Refining a Minibinder Against an NlpC/P60 Domain

The starting design is a 66-residue, three-helix minibinder that sits on an NlpC/P60 domain-containing protein from Betaproteobacteria. All structures and effects here are computed rather than measured, and come from comparing predicted complexes.

Target sequence: MAETLIARSVTSERSNTQGKECTVGRYLSEAEGWKIVEVAATWEGTPYQMVGARSEKGIVGDCSGTTFKIYTEAGFPYGYRMTADFVAYVTETNRFREIDPATQPMQAGDVLFWTGHMAIFAPFPEGHPKRETGVMKAGKAIQNNMYTAFNAKRNVPYGPYNIATFRGDKYRVFRYFFLPGEAGCK

Starting binder: MPVEFTEDQVENMAPDYLFFARRTGLTDEEEAARAFLRAGADALGWTPEELDDATRSFVRVLRRLQ

Computed backbone of the complex, before any changes:
């Protein structure tokens, strides 16, 4: 009896309700963020070169181009923007939304943004093989917590690095946002 | 509050700056640097004077690295 009522309800002519289930958009989840970090790991060793959207896994890449390609490969596409265009793009499209770490915890996959550079936040848990560098500084172990295309001048490839030893200046945090009506917005 | 950059910071920003400058066709170094810094850091709430300071610092350091 209940199944018959449910089946009758489901067959109603409400074919256009799909958009209502995702009318406000949503943030990238933590699990989705870890998919991005897993793809970033496959880019390790990619030599640094500023080629933007032409970045290619294992061949060449820069901070914005690698981030773009990694996000796209992980299933979270967006329009390629170099660092100088990224904030305007976010503002215009709502494709990412800014996170204030003082009130909302950073999450795997978040984009870390400095003037002229960006990275992918990777909060490796204790015991994770990518977390430990083996390097000590001021009596403290230096631990990796991001992925980026590091520095062309030093020929340091794409890989996991420590935020604090990379750039000491402030960075902003951006999280991917699924827009209302998108297939991923559930 | 004056904006100053270290050599490590400018070295890190330089590939993006050069890519930006070539794309825009701005040939004046200070004009290109100002445009780059405004587009990348305007949300930091810099006053026009702070952007001027940042531009001068960036250009000064960039020239030392060349």
């Amino acid at each position: 009896m209940a199944e018959t009522l449910i089946a009758r309800s489901v067959t109603s002519e409400r074919s256009n309700t799909q958009g209502k289930e995702c009318t406000v958009g949503r943030y990238l989840s933590e699990a989705e963020g870890w998919k991005i970090v897993e793809v970033a790991a496959t880019w390790e060793g990619t030599p640094y070169q500023m080629v933007g959207a032409r970045s290619e896994k294992g061949i060449v890449g820069d901070c914005s181009g690698t981030t773009f390609k990694i996000y796209t490969e992980a299933g979270f596409p967006y329009g390629y923007r170099m660092t100088a265009d990224f904030v305007a793009y976010v503002t215009e499209t709502n494709r990412f939304r800014e996170i204030d770490p003082a009130t909302q915890p950073m999450q795997a996959g978040d984009v870390l943004f400095w003037t002229g550079h960006m990275a992918i936040f990777a909060p490796f848990p204790e015991g994770h093989p990518k977390r430990e560098t083996g390097v000590m500084k001021a009596g403290k172990a230096i631990q990796n917590n991001m992925y980026t295309a590091f520095n062309a001048k030093r020929n340091v490839p794409y890989g996991p690095y420590n935020i604090a030893t990379f750039r000491g200046d402030k960075y902003r945090v951006f999280r991917y946002f699924f827009l209302p009506g998108e297939a991923g917005c559930k | 509050m004056p904006v100053e950059f270290t050599e490590d910071q400018v070295e890190n920003m330089a590939p993006d700056y050069l890519f930006f400058a070539r794309r825009t066709g701005l040939t004046d170094e200070e004009e290109a640097a100002r445009a780059f810094l405004r587009a990348g850091a305007d949300a930091l709430g810099w006053t026009p004077e702070e952007l001027d300071d940042a531009t001068r610092s960036f250009v000064r350091v960039l020239r030392r690295l060349q």

The binder's first helix makes most of the contacts. Its D8, E11 and R23 form salt bridges with target R154, K153 and D85, respectively. Binder N12 hydrogen-bonds to target H117 and R167, D16 to target T83, and Q9 to target D169, while F19 and F20 lie against target M82. From the second helix, F36 and A39 rest on target A84, and A43 in the following loop touches target R172. Every edit is to the binder, and each mutant is compared with the parent, the best design so far.

E11D/L37F is evaluated for its effect on binding, and the predicted call is neutral. The shorter D11 gives up target K153 for hydrogen bonds to N151 and a salt bridge with R154, while F37 in the second helix reaches target D169. The pose shifts, and binder N12 loses target H117. Gains and losses may cancel, and the parent stays.

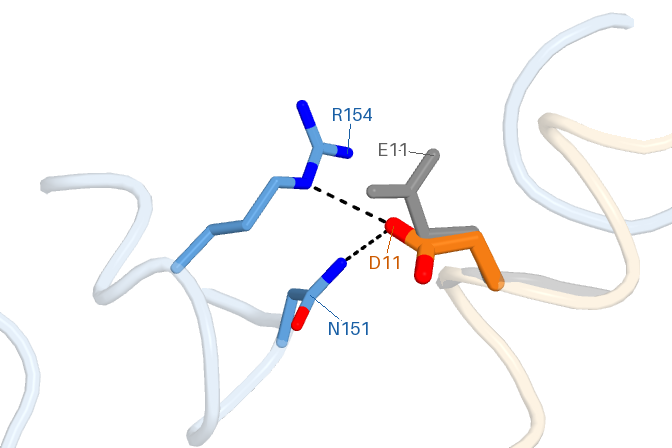
E11D near target N151 and R154, with the old binder laid onto the new pose; in close-ups the old side chain is gray, the new one orange and target residues blue. In every panel, a dashed line is a polar contact in that particular model; the text follows the consensus of the predictions, so the two can differ.

Against the parent, F20Y/V61L likely wins on predicted binding. Y20 keeps the phenylalanine's contacts with target M82 and A84, adding a hydroxyl to the ring. Position 61, in the third helix, has no lasting target contact before or after. The contacts do not explain the gain, and neither edit can be credited alone. Both are carried forward.

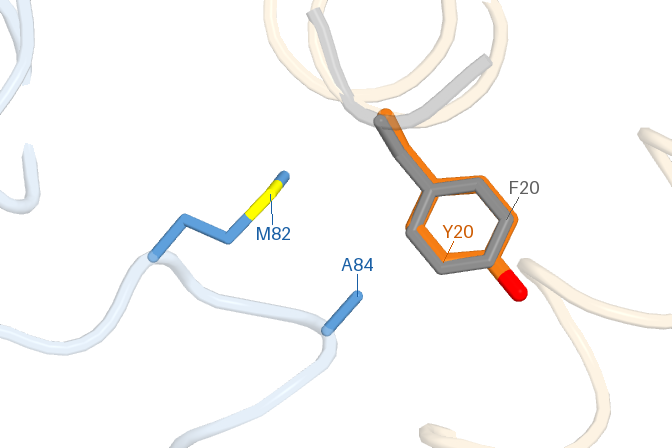
F20Y beside target M82 and A84.

If F19L/A43L is engineered into this binder, the target is expected to find it a much looser partner. L19 still meets target M50 and M82, and L43 still meets R172, but binder F36 comes away from target A84. Leucine may cover the methionines less well than a ring, or the extra bulk at 43 may displace the second helix. The pair is dropped.

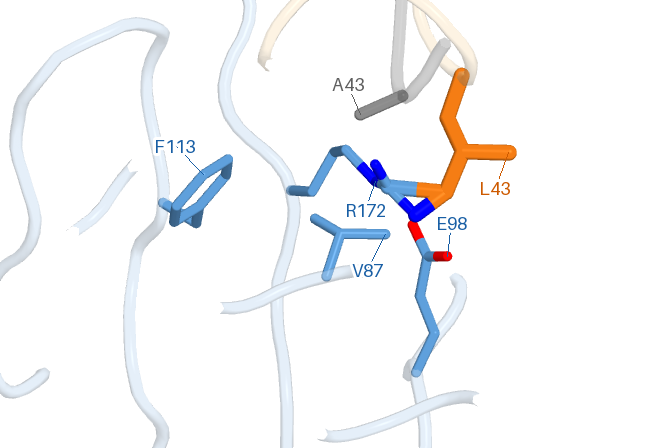
A43L among target V87, E98, F113 and R172.

The N12E/F36S change seems to hurt badly in the prediction, which finds no reliable binding arrangement. N12 had hydrogen-bonded to target H117 and R167, and F36 had covered target A84 and G116. Glutamate is longer than asparagine and lacks its hydrogen-bond donor, while serine removes a broad nonpolar surface. Either could be responsible.

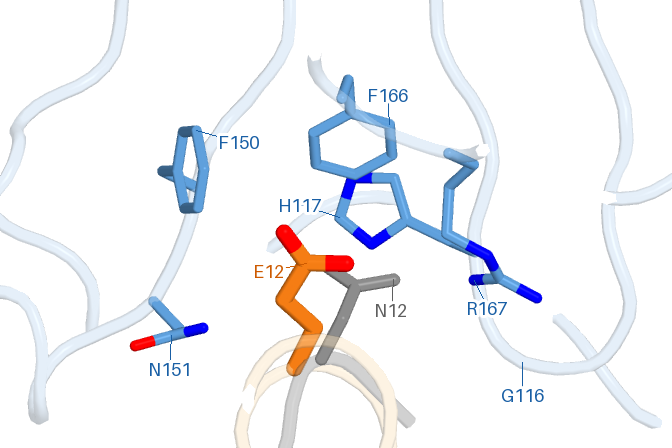
N12E with target G116, H117, F150, N151, F166 and R167.

When you put F19Y/A43E into the binder, predicted affinity falls sharply. Y19 keeps target M50 but loses M82. E43 makes no consistent contact, although its charge might seem a match for target R172, which alanine touched. Binder N12 also loses target H117. Opposite charges evidently do not guarantee a salt bridge, and the parent is unchanged.

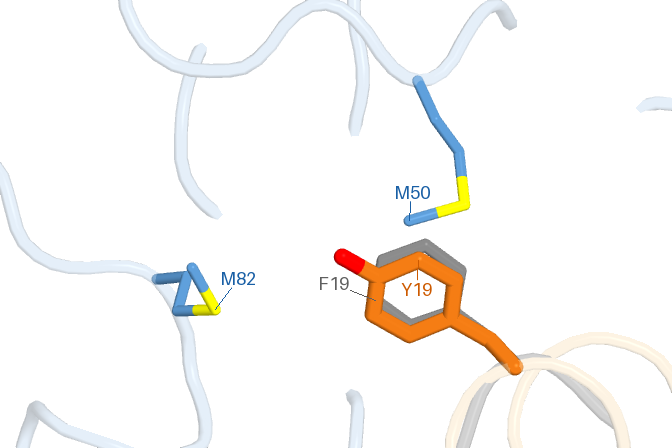
F19Y near target M50 and M82, with the old binder laid onto the new pose.

L44V is evaluated next, and the predicted effect on binding is favorable. In the loop after the second helix, leucine lay against target K170. Valine makes a backbone hydrogen bond to that residue and rests on target R172. Binder A41 now settles against target F113 and W114, with a backbone hydrogen bond to T115. The smaller side chain probably lets the loop seat more closely, outweighing contacts lost by binder Q9 and A43. This mutant becomes the parent.

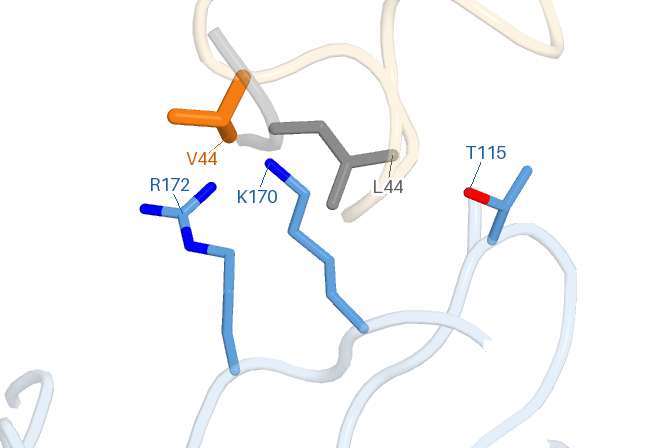
L44V with target T115, K170 and R172.

Compared with the new parent, G40R likely loses heavily on predicted binding. This loop glycine only grazed target F113 and T115, yet with arginine the binder has no dependable placement. There may be no room for a long side chain, or the turn may need backbone angles that glycine adopts most easily. Glycine stays.

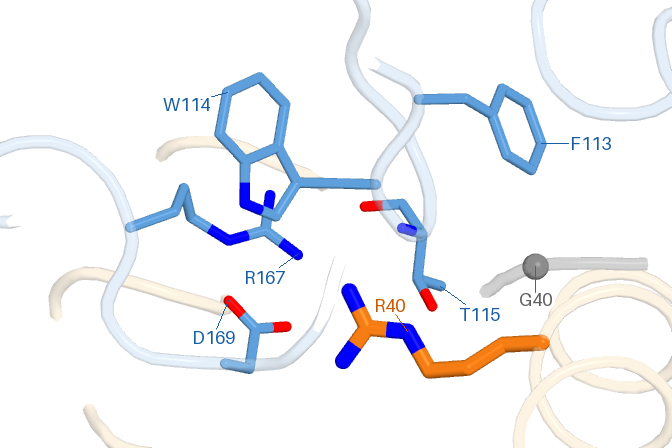
G40R laid onto the earlier design's pose, with target F113, W114, T115, R167 and D169.

With D8E/A41Y engineered in, the binder is predicted to be a looser partner. E8, in the first helix, trades its salt bridge with target R154 for one with K137. A41 had nestled among target F113, W114, Y171 and R172, but tyrosine keeps none of these contacts, suggesting that the ring does not fit. The pose shifts and binder N12 loses target R167. Neither edit is kept.

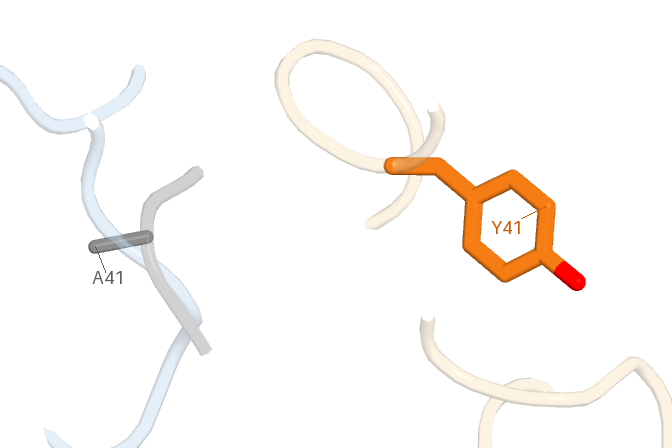
A41Y with the old binder laid onto the new pose and no target residue close enough to draw.

The R23E change seems to hurt predicted binding severely. Arginine paired with target D85, whereas glutamate shares that aspartate's charge and finds no stable partner. Farther along the helix, binder D8, N12 and P15 lose contacts with target R154, R167 and Y48. The salt bridge may therefore help position the whole helix.

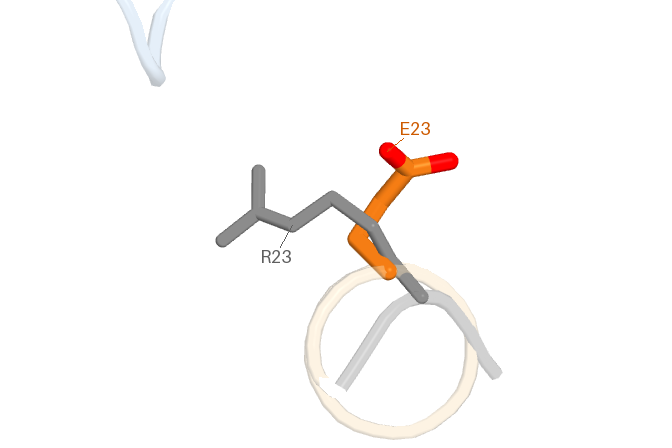
R23E with the old binder laid onto the new pose and no target residue near enough to show.

Put E11R/N12Y into the binder, and computed affinity drops steeply, with no convincing bound structure. In this parent, E11 lies against target K153 and pairs with R154, so arginine brings positive charge to a positive patch. Tyrosine probably crowds the space N12 occupied among target H117, F166 and R167. The two effects cannot be separated here.

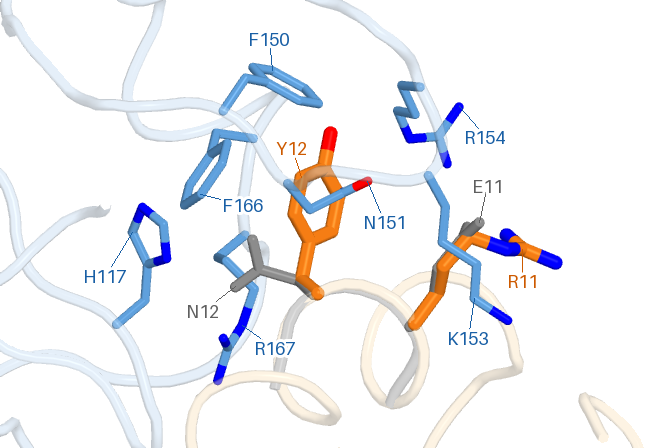
N12Y and E11R laid onto the earlier design's pose, with target H117, F150, N151, K153, R154, F166 and R167.

For E11K, the predicted call on binding is strongly unfavorable. The salt bridge is gone, and lysine only brushes target R154. The pose moves, taking binder N12 away from target R167. Since aspartate was tolerated in an earlier pair and both basic replacements fare poorly, negative charge appears to be what matters here.

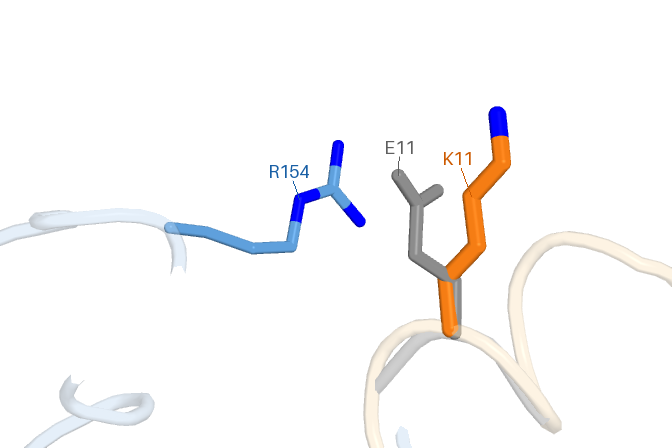
E11K near target R154, with the old binder laid onto the new pose.

Against the parent, D16Q/A41D likely loses by a wide margin on predicted binding. D16, midway along the first helix, had hydrogen-bonded to target T83 and touched G116. Glutamine is longer and uncharged, while D41 brings a charge to the aromatic site that held alanine. No trustworthy pose emerges to show which matters.

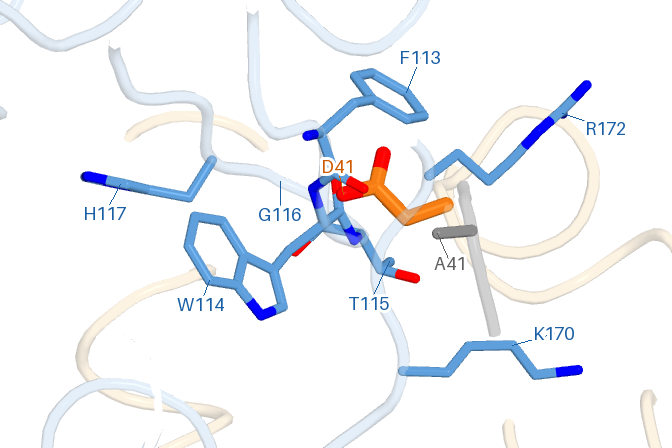
A41D laid onto the earlier design's pose, with target F113, W114, T115, G116, H117, K170 and R172.

If A41D alone is introduced, the target is expected to find the binder a far looser partner. Again the complex has no reliable arrangement. Burying a carboxylate against target F113, W114 and Y171 is probably costly, even with R172 nearby. This edit is enough to account for the previous result, so the effect of D16Q remains unknown.

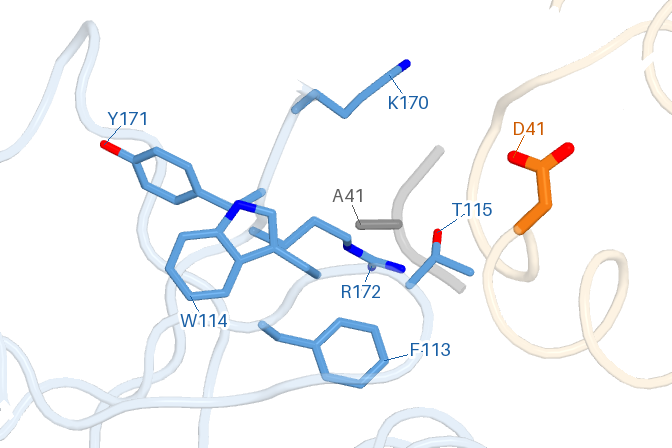
A41D laid onto the earlier design's pose, with target F113, W114, T115, K170, Y171 and R172.

The F19E/A41G change seems to hurt in the prediction. E19 still touches target M50 and M82, but offers charge to a nonpolar surface. G41 keeps the backbone hydrogen bond to target T115 while losing alanine's packing, and binder Y20 slips off target M82. Alanine's methyl group may be useful, though the loss could come from either edit.

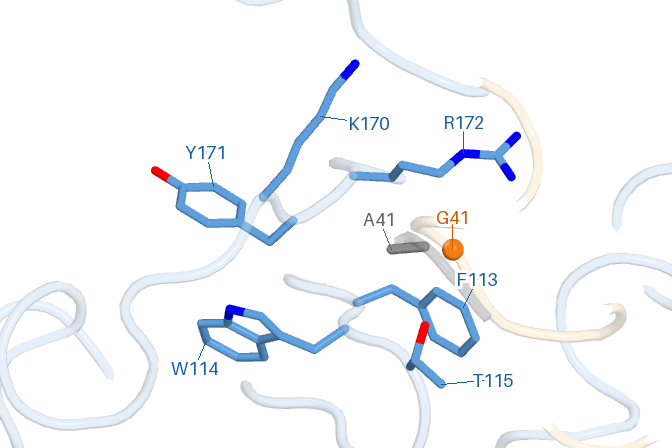
A41G with target F113, W114, T115, K170, Y171 and R172.

When F36L goes into the binder, modelled affinity falls a long way. Phenylalanine covered target A84 and G116, whereas leucine merely skims T115, and the binder adopts a different pose. Together with the earlier pair containing serine, this suggests that the site needs the ring's size and flat shape as well as its nonpolar character.

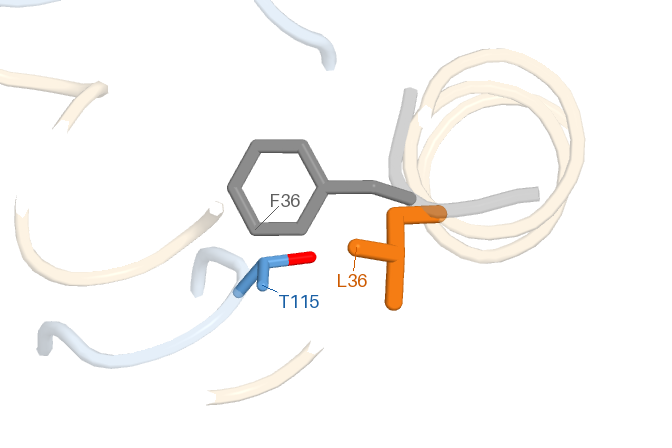
F36L near target T115, with the old binder laid onto the new pose.

F19W/R23N is assessed for binding, and the predicted call is highly unfavorable. Tryptophan retains target M82 but loses M50, and the short, neutral N23 gives up the salt bridge with target D85. The binder docks differently. Losing that bridge would fit the R23E result, but the larger ring may also contribute. The parent stays.

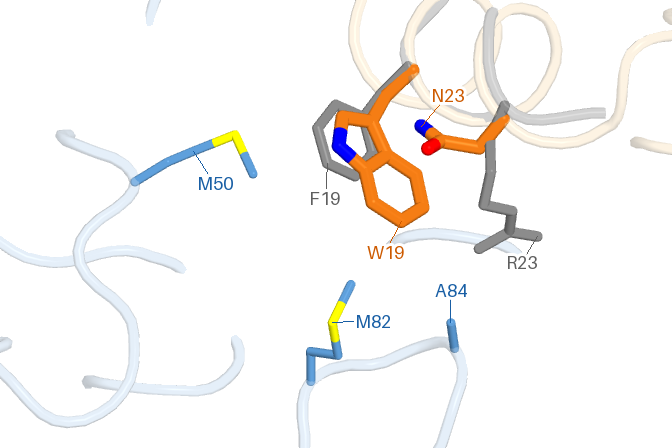
F19W and R23N with target M50, M82 and A84, the old binder laid onto the new pose.

The best design overall carries F20Y/L44V/V61L. It has a confidently modelled interface and is predicted to bind far better than the start.

Final binder: MPVEFTEDQVENMAPDYLFYARRTGLTDEEEAARAFLRAGADAVGWTPEELDDATRSFVRLLRRLQ

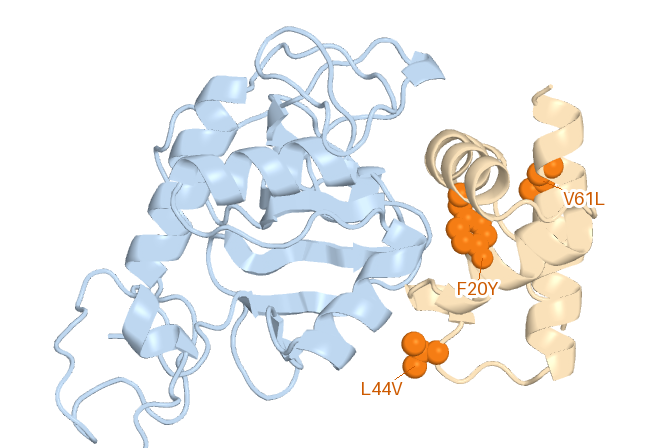
The whole final complex, with the target pale blue, the binder pale orange and side chains that differ from the start as orange spheres.

For this target, the predictions favor a first helix with matching charges at both ends: acidic residues at binder positions 8 and 11 facing target K153 and R154, and arginine at 23 facing target D85. Between them, they favor keeping N12 against target H117 and R167, D16 against T83, and F19 and Y20 over the methionine patch, though these positions were only changed in paired edits. Binder position 36 is best left as phenylalanine over target A84 and G116.

In the binder's loop, the predictions favor small residues: glycine at 40, alanine at 41 against the target's aromatic rings, and valine at 44, with backbone hydrogen bonds to target T115 and K170. They argue against reversing the charges at 11 or 23, shrinking the side chain at 36, and adding bulk or charge at 40 or 41.